The target is Csm2, a CRISPR system Cms protein from Peptoniphilus indolicus.

Target sequence: MISKLGYVDEAEKIIKNLSERKLLNTNQIRKILSKVSVIYEKAKRKTGNLTEQEKMDLQVLRAHLIYDSGRDEGVRRFVSEAKLVENIKEIGDSREKLLIFCGYMEALVAYHKYYLANKSN

Starting minibinder sequence: SERAELVEEVEDLFEELQDIFFEILDLVDDDDEEFEEAKRFLQRYLDAADRYEDFLNDGGSERGYRDIIRDLKRLIEEFERFLAELRRRARQ

The predicted pose of the binder on its target:
């Protein structure tokens, strides 16, 4: 799903589309990024398959995305359009896929900030 | 609205469970018997999240939100008891 070389372009396309549809939301997406950043910082220091604790952290993130989607349509569309739940399920025990996913999330949030600052249309 | 308040409460309870679970993980090592017990608590948390997802996909009902809230509050109490037990063991 997420391209190692193309995920930044995919992230911009998704966020631009959400912005054009007026579905961006600021606060909940920032909370999600903060949790991803913790996962990323720990994961990038290690090699080999994901540890049991890393896999548990990732599953907790999946649950967080699910319950945040219940409150806010903007978050729901972000999670579904970026396929975040599906992408997490595809990581399995692969550190490479986890690191790519974290980069994808950072790109999504960076473009979210960019397009939100320019929402005057 | 009443539905919006119920949704906010569900999210707050899930977030509380998540915080307690990370405190649990800080106290256990991968090869401890307690780590296997923590994995069982994680599974219960994930099962609750999966049930909530299914509930949302079915359209949600006020009664369903209240049932979920009751179940999450019970789960929090169980998580808190486990965390308290881990803290007692760590003092030994």
């Amino acid at each position: 799903m997420i391209s190692k070389l193309g995920y930044v372009d995919e992230a911009e396309k998704i966020i631009k589309n959400l912005s054009e549809r007026k579905l961006l939301n600021t606060n909940q997406i920032r909370k999600i990024l903060s949790k991803v950043s913790v996962i990323y910082e720990k994961a990038k220091r290690k090699t080999g398959n994901l540890t049991e604790q890393e896999k548990m952290d990732l599953q907790v993130l999946r649950a967080h995305l699910i319950y945040d989607s219940g409150r806010d349509e903007g978050v729901r569309r972000f999670v579904s359009e970026a396929k975040l739940v599906e992408n997490i399920k595809e990581i399995g025990d692969s550190r490479e896929k986890l690191l790519i996913f974290c980069g994808y999330m950072e790109a999504l949030v960076a473009y979210h900030k960019y397009y939100l600052a320019n929402k005057s249309n | 609205s009443e539905r919006a308040e119920l949704v906010e409460e569900v999210e707050d309870l899930f977030e509380e469970l998540q915080d307690i679970f990370f405190e649990i993980l800080d106290l256990v090592d991968d090869d401890d018997e307690e780590f296997e017990e923590a994995k069982r608590f994680l599974q219960r948390y994930l099962d609750a999240a999966d049930r909530y997802e299914d509930f949302l996909n079915d359209g949600g009902s006020e009664r369903g939100y209240r049932d979920i809230i009751r179940d999450l509050k019970r789960l929090i109490e169980e998580f808190e008891r486990f965390l308290a037990e881990l803290r007692r063991r760590a003092r030994q």

All structures and binding effects described here come from a predictive model, not from laboratory measurement.

The first mutant changes binder leucine 25 to tryptophan in helix 1, where the leucine rests against target Met56. It is a far poorer predicted binder than the starting design, which remains the baseline. The model cannot place it reliably on the target, perhaps because the bulky indole ring needs more room than this site offers.

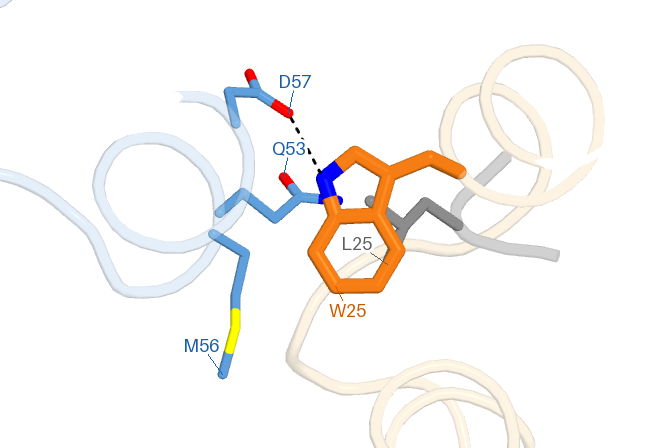
Leucine 25 to tryptophan near target Gln53, Met56 and Asp57, with the old side chain gray, the new one orange and target residues blue. Here and below, any dashes link polar atoms that lie close in one sampled model; the text follows the consensus of the predictions, so the two can differ.

Also in helix 1, binder glutamine 18 to tryptophan replaces a side chain that lies against target Val60. The swap is predicted to diminish binding sharply, and no dependable complex emerges. A large aromatic group may be hard to fit where a slender, polar one sat.

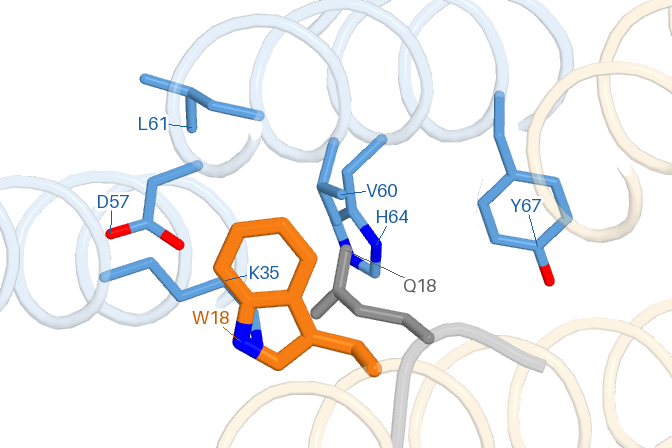
Glutamine 18 to tryptophan, with target Lys35, Val60, His64 and Tyr67.

Binder phenylalanine 14 to isoleucine removes a helix 1 ring that meets target Tyr67. This is predicted to be very harmful. The mutant's placement is uncertain, but a branched aliphatic side chain probably cannot reproduce the broad contact between aromatic rings.

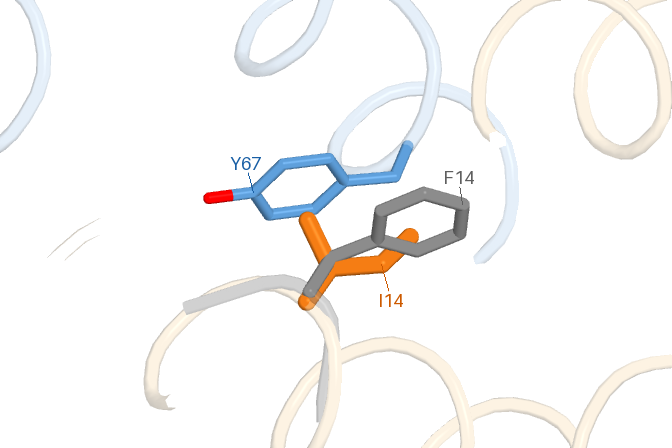
Phenylalanine 14 to isoleucine beside target Tyr67, with the mutant superimposed on the earlier pose.

In the loop after helix 1, binder aspartate 30 to glutamate lengthens a residue that only grazes target Gln53. The mutant is a better predicted binder and becomes the baseline. Glu30 lies against target Glu52 and hydrogen bonds to its backbone, suggesting that the extra methylene brings the carboxylate within reach of the main chain.

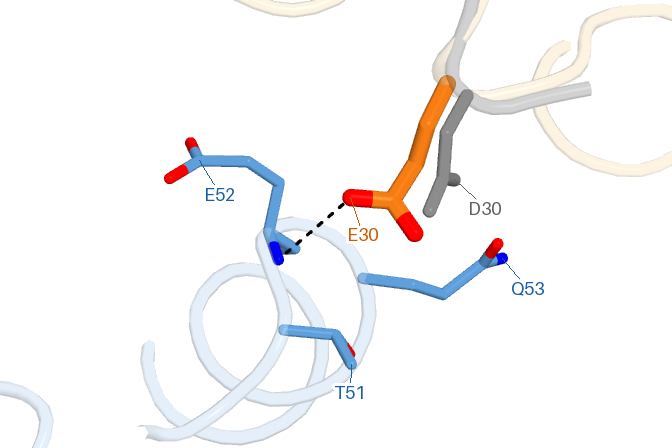
Aspartate 30 to glutamate, with target Thr51, Glu52 and Gln53.

The next mutant combines glutamine 18 to isoleucine, glutamate 30 to glutamine and tyrosine 52 to phenylalanine. In the baseline, binder Gln18 touches target Val60 and hydrogen bonds to Tyr67, binder Glu30 holds the backbone of target Glu52, and binder Tyr52, in helix 2, meets target Tyr67. Together the swaps are predicted to diminish binding greatly, leaving no trustworthy pose. Each removes a polar group or a charge, but their effects cannot be separated.

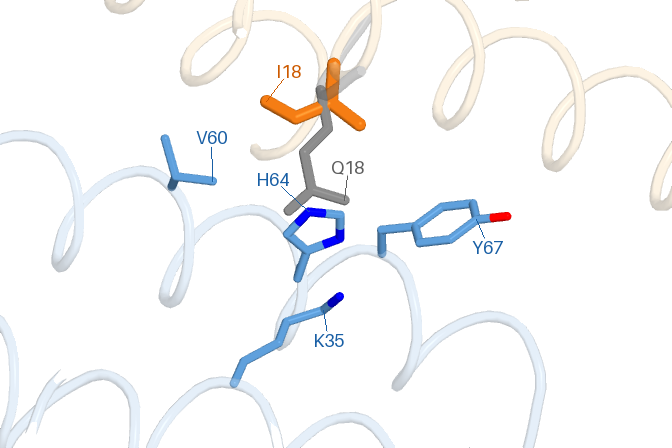
Glutamine 18 to isoleucine, with target Lys35, Val60, His64 and Tyr67.

Phenylalanine 14 to tyrosine adds a hydroxyl to the binder ring facing target Tyr67, while alanine 38 to glycine trims a helix 2 residue that brushes target Met56. The pair is predicted to be harmful. The binder repositions: Tyr14 only skims target Ile66, Gly38 has no lasting contact, and binder Gln18 and Asp19 engage target Arg71 in place of Val7 and Glu8. The hydroxyl may fit poorly, or glycine may loosen the helix.

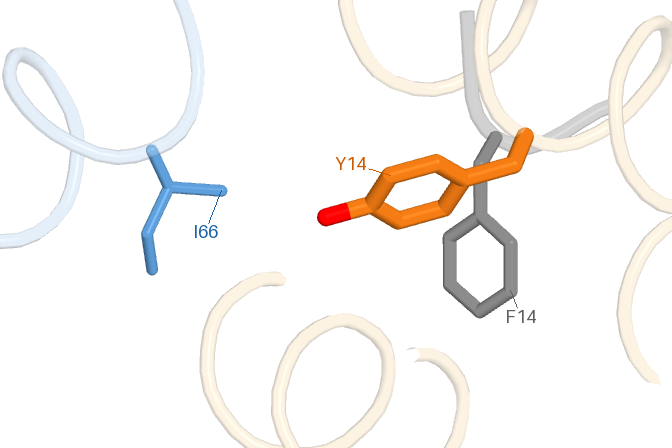
Phenylalanine 14 to tyrosine near target Ile66, with the earlier binder superimposed on the mutant's pose.

Binder phenylalanine 14 to leucine alters the same contact with target Tyr67, this time alone. The result is a much poorer predicted binder with no reliable docking arrangement. As with isoleucine, hydrophobicity seems insufficient without the flat ring.

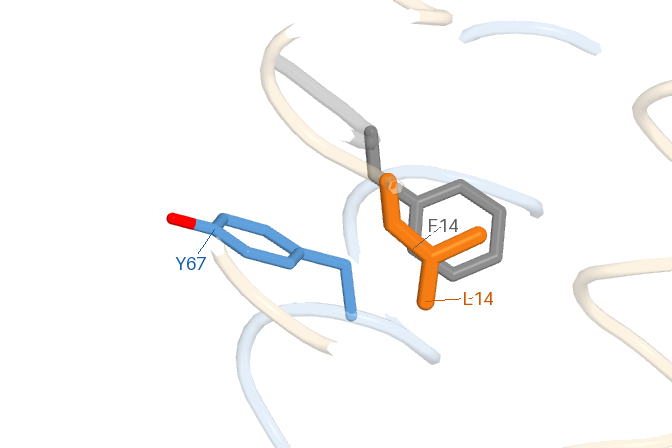
Phenylalanine 14 to leucine beside target Tyr67.

Another mutant carries phenylalanine 21 to aspartate, leucine 46 to phenylalanine and tyrosine 52 to phenylalanine. Binder Phe21 in helix 1 covers target Met56 and Val60, while in helix 2 Leu46 touches target Gln59 and Tyr52 meets target Tyr67. The combination is predicted to be very harmful, and the model settles on no clear complex. A charge against a hydrophobic patch is a plausible cause, although the other swaps may contribute.

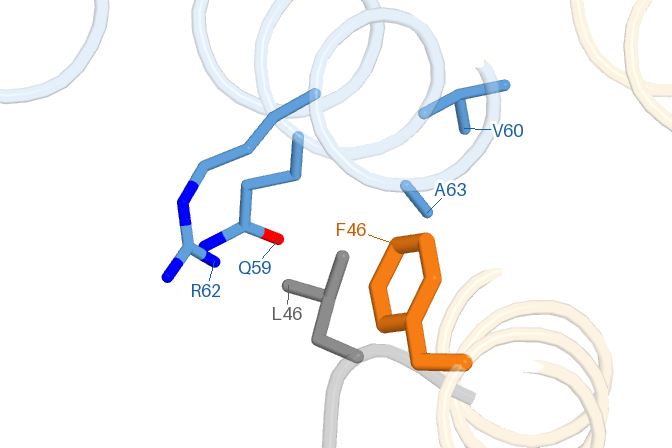
Leucine 46 to phenylalanine, with target Gln59, Val60, Arg62 and Ala63.

Phenylalanine 35 to leucine and leucine 42 to tyrosine both alter helix 2 residues that contact target Met56, with binder Phe35 also touching target Glu52. They are predicted to diminish binding severely. No credible pose results; shrinking one side chain while enlarging the other may spoil the fit around the methionine.

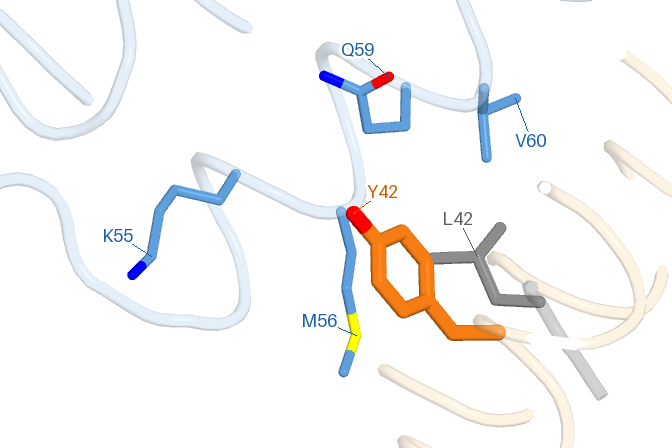
Leucine 42 to tyrosine, with target Lys55, Met56, Gln59 and Val60.

Glutamate 30 to lysine is paired with lysine 39 to tryptophan. Binder Glu30 bonds to the backbone of target Glu52, and binder Lys39, in helix 2, forms a salt bridge with that residue and leans on target Met56. This mutant is a far poorer predicted binder, and its position is unresolved. Lysine cannot accept the backbone hydrogen bond and tryptophan cannot form the salt bridge, so either could be responsible.

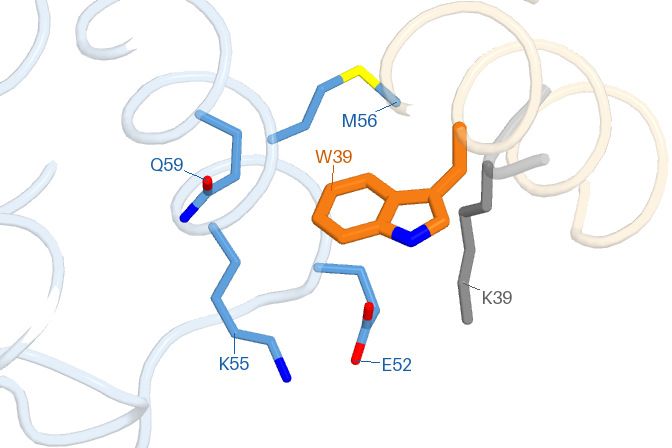
Lysine 39 to tryptophan, with target Glu52, Lys55, Met56 and Gln59.

Glutamate 8 to aspartate, phenylalanine 14 to valine and leucine 42 to lysine come next. Binder Glu8 in helix 1 forms a salt bridge with target Arg71, Phe14 meets target Tyr67, and Leu42 touches target Met56. The set is predicted to be strongly harmful. In a displaced pose, Asp8 loses contact, Val14 touches target Tyr67 and Arg71, Lys42 stays against target Met56, and binder Glu15 pairs with target Arg71. Losing the ring at position 14 may matter, as in the single swaps there.

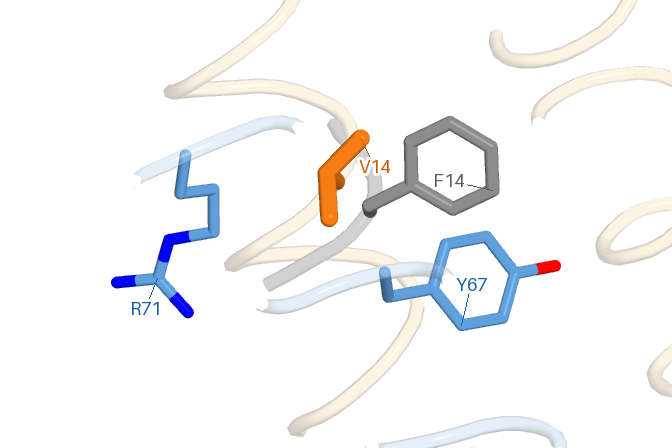
Phenylalanine 14 to valine near target Tyr67 and Arg71, with the earlier binder superimposed on the mutant's pose.

Binder lysine 39 to isoleucine replaces the residue that pairs with target Glu52 and leans on Met56. Alone, it is predicted to diminish binding drastically. The complex is too uncertain to interpret, but isoleucine, like tryptophan, lacks the positive charge that likely suits this acidic neighbor.

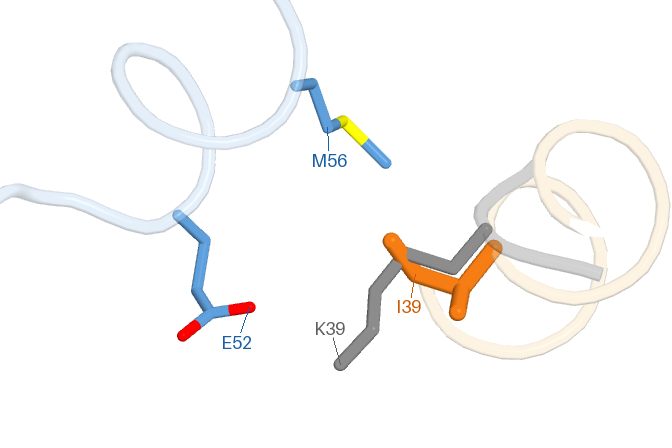
Lysine 39 to isoleucine near target Glu52 and Met56, with the mutant superimposed on the earlier pose.

Glutamine 18 to glutamate comes with leucine 25 to serine. Binder Gln18 contacts target Val60 and Tyr67, and binder Leu25 rests on target Met56. The swaps are predicted to boost binding and are both carried forward. Glu18 keeps the old contacts while adding a salt bridge to target Lys35 and a hydrogen bond to His64. Ser25 hydrogen bonds to target Gln53, and binder Lys39 leaves target Met56. Both sites appear to suit polar partners better than the tryptophans tried earlier, though neither swap can claim the gain alone.

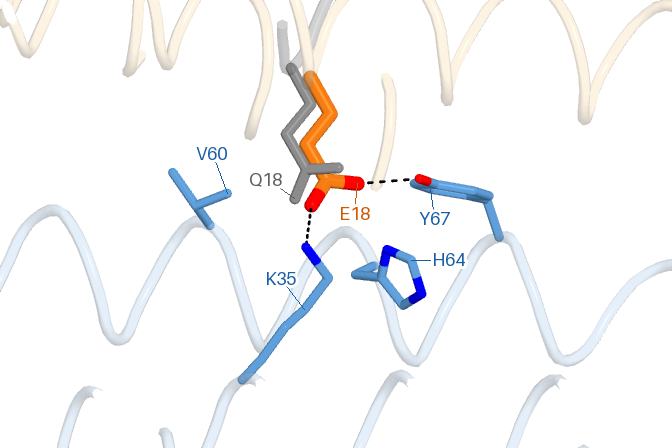
Glutamine 18 to glutamate, with target Lys35, Val60, His64 and Tyr67.

The following mutant changes glutamate 11 to alanine, glutamate 15 to glutamine and phenylalanine 22 to leucine, all in helix 1. Binder Glu11 touches target Tyr67 and forms a salt bridge with Arg71, but sits near the like charge of target Asp68. Binder Glu15 grazes target Lys31 and Tyr67, and Phe22 contacts target Val60. This is a better predicted binder and the new baseline. Ala11 still touches target Arg71, Gln15 lies against target Tyr67 and hydrogen bonds to it, and Leu22 makes no persistent contact. Relief of repulsion from target Asp68 may explain part of the gain.

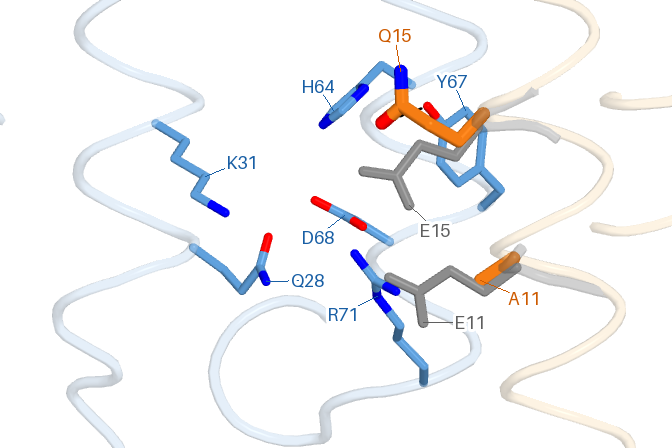
Glutamate 11 to alanine and glutamate 15 to glutamine, with target Lys31, Tyr67, Asp68 and Arg71.

Binder glutamate 8 to glycine removes a salt bridge partner of target Arg71. The swap is predicted to be harmless but offers no clear gain, so the baseline stands. Gly8 makes no stable contact, and binder Asp12 pairs with the arginine instead, which probably compensates.

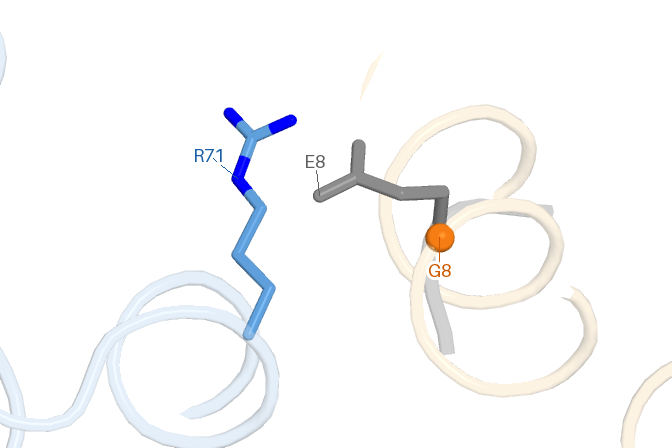
Glutamate 8 to glycine near target Arg71.

Valine 10 to alanine shortens a helix 1 residue with no regular target contact, and glutamine 15 to glutamate charges the binder side chain bonded to target Tyr67. Predicted binding is essentially unchanged, and neither swap is kept. Ala10 stays off the interface. Glu15 still touches target Tyr67 but trades its hydrogen bond for salt bridges with target Lys31 and Arg71, apparently an even exchange. Binder Asp12 also pairs with that arginine.

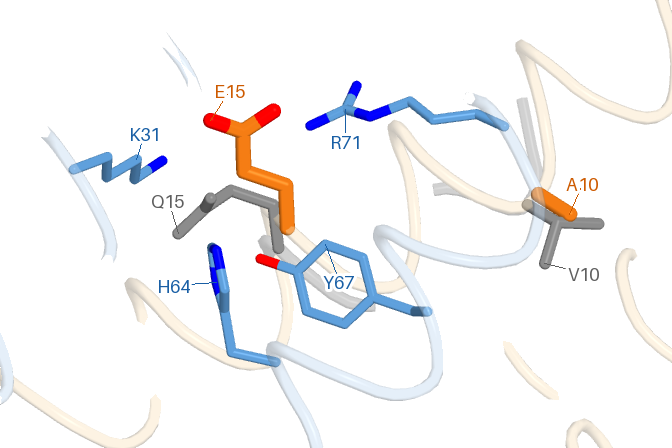
Glutamine 15 to glutamate and valine 10 to alanine, with target Lys31, His64, Tyr67 and Arg71.

Alanine 11 to glutamate is combined with glutamate 30 to tyrosine and leucine 46 to glutamine. Binder Ala11 touches target Arg71, Leu46 meets target Gln59, and Glu30 now lies against target Thr51 and Glu52, bonding to the backbone of Glu52 and Gln53. The mutant is a poorer predicted binder. Glu11 regains its salt bridge with target Arg71 and bonds to that residue's backbone, but again approaches target Asp68. Tyr30 disengages, and Gln46 moves to target Arg62. The lost loop anchor and renewed repulsion could each outweigh the added contacts.

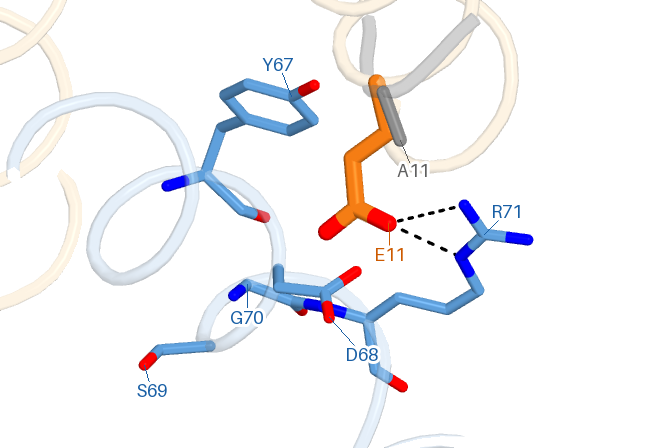
Alanine 11 to glutamate, with target Tyr67, Asp68 and Arg71.

Glutamine 15 to glutamate, at the contact with target Tyr67, is next paired with phenylalanine 82 to leucine in binder helix 3, off the interface. The pair is predicted to be harmless, without displacing the baseline. Glu15 again forms salt bridges with target Lys31 and Arg71, while Leu82 stays clear of the target. Position 15 seems to accept either amide or acid.

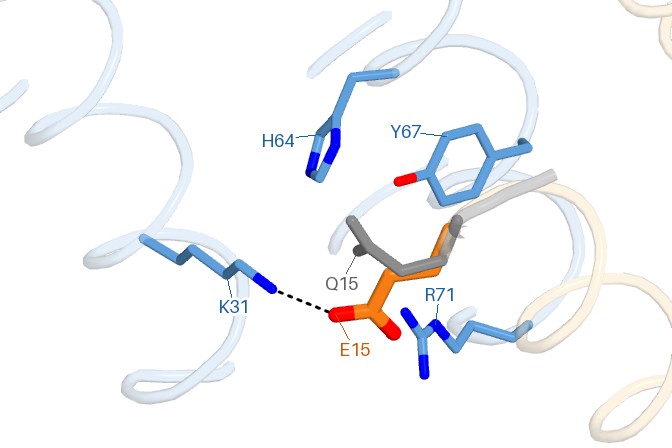
Glutamine 15 to glutamate, with target Lys31, His64, Tyr67 and Arg71.

Phenylalanine 21 to proline, glutamate 30 to asparagine and leucine 42 to tyrosine are tested together. Binder Phe21 covers target Met56 and Val60, Glu30 holds the backbone of target Glu52 and Gln53, and Leu42 touches target Met56. The swaps are predicted to diminish binding. Tyr42 keeps the methionine contact, but Pro21 and Asn30 lose theirs, and the hydrogen bond from binder Gln15 to target Tyr67 disappears. Proline may distort helix 1, and asparagine may be too short, as aspartate seemed to be.

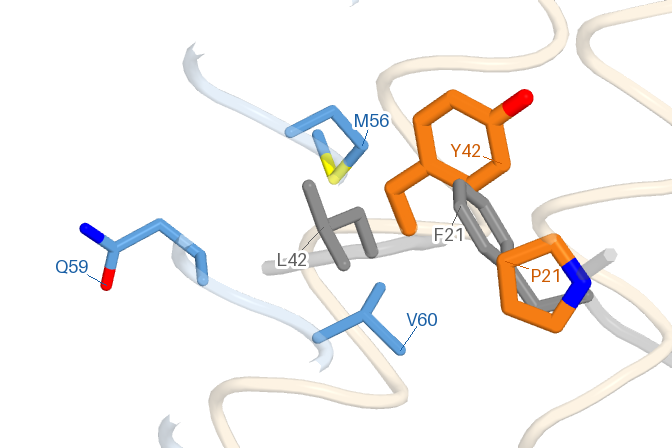
Leucine 42 to tyrosine and phenylalanine 21 to proline, with target Met56, Gln59 and Val60.

The best design overall carries Ala11, Gln15, Glu18, Leu22, Ser25 and Glu30. It is a far better predicted binder than the starting design, and its interface is modelled with confidence.

Final sequence: SERAELVEEVADLFQELEDIFLEISDLVDEDDEEFEEAKRFLQRYLDAADRYEDFLNDGGSERGYRDIIRDLKRLIEEFERFLAELRRRARQ

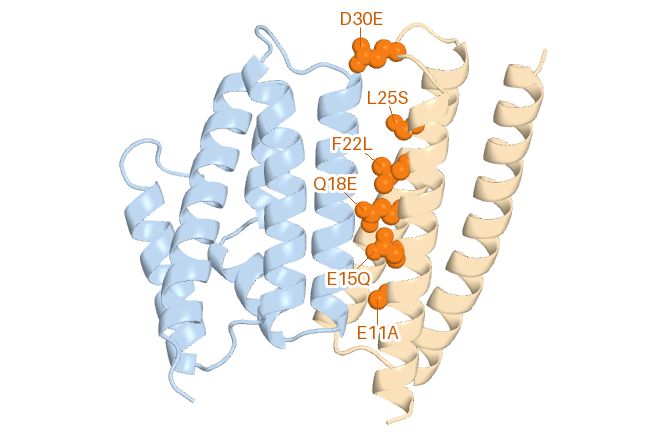
The final complex, with the target pale blue, the binder pale orange and side chains that differ from the start as orange spheres.

For this target, the predictions favor hydrophobic contacts bordered by well-placed polar groups. Binder Phe14 against target Tyr67 is the clearest preference, with Phe21, Phe35 and Leu42 around target Met56 supported only by combined swaps. Binder helix 2 extends the interface through Tyr45, Leu46, Ala49, Tyr52, Glu53 and Leu56, plus a salt bridge from Asp50 to target Arg62, although most of these were never varied.

Among polar binder positions, the predictions favor glutamate at 30 to reach the backbone of target Glu52 and Gln53, and lysine at 39 to pair with target Glu52. They also favor glutamate at 18, facing target Lys35, His64 and Tyr67, together with serine at 25 beside target Gln53. Position 15 accepts glutamine or glutamate, Glu8 appears dispensable, and a small neutral residue seems preferable at 11, near target Asp68. The changes to avoid, by these predictions, are tryptophan at 18 or 25, aliphatic replacements for Phe14, loss of the charge at 39 and, less certainly, replacement of Phe21 or Glu30.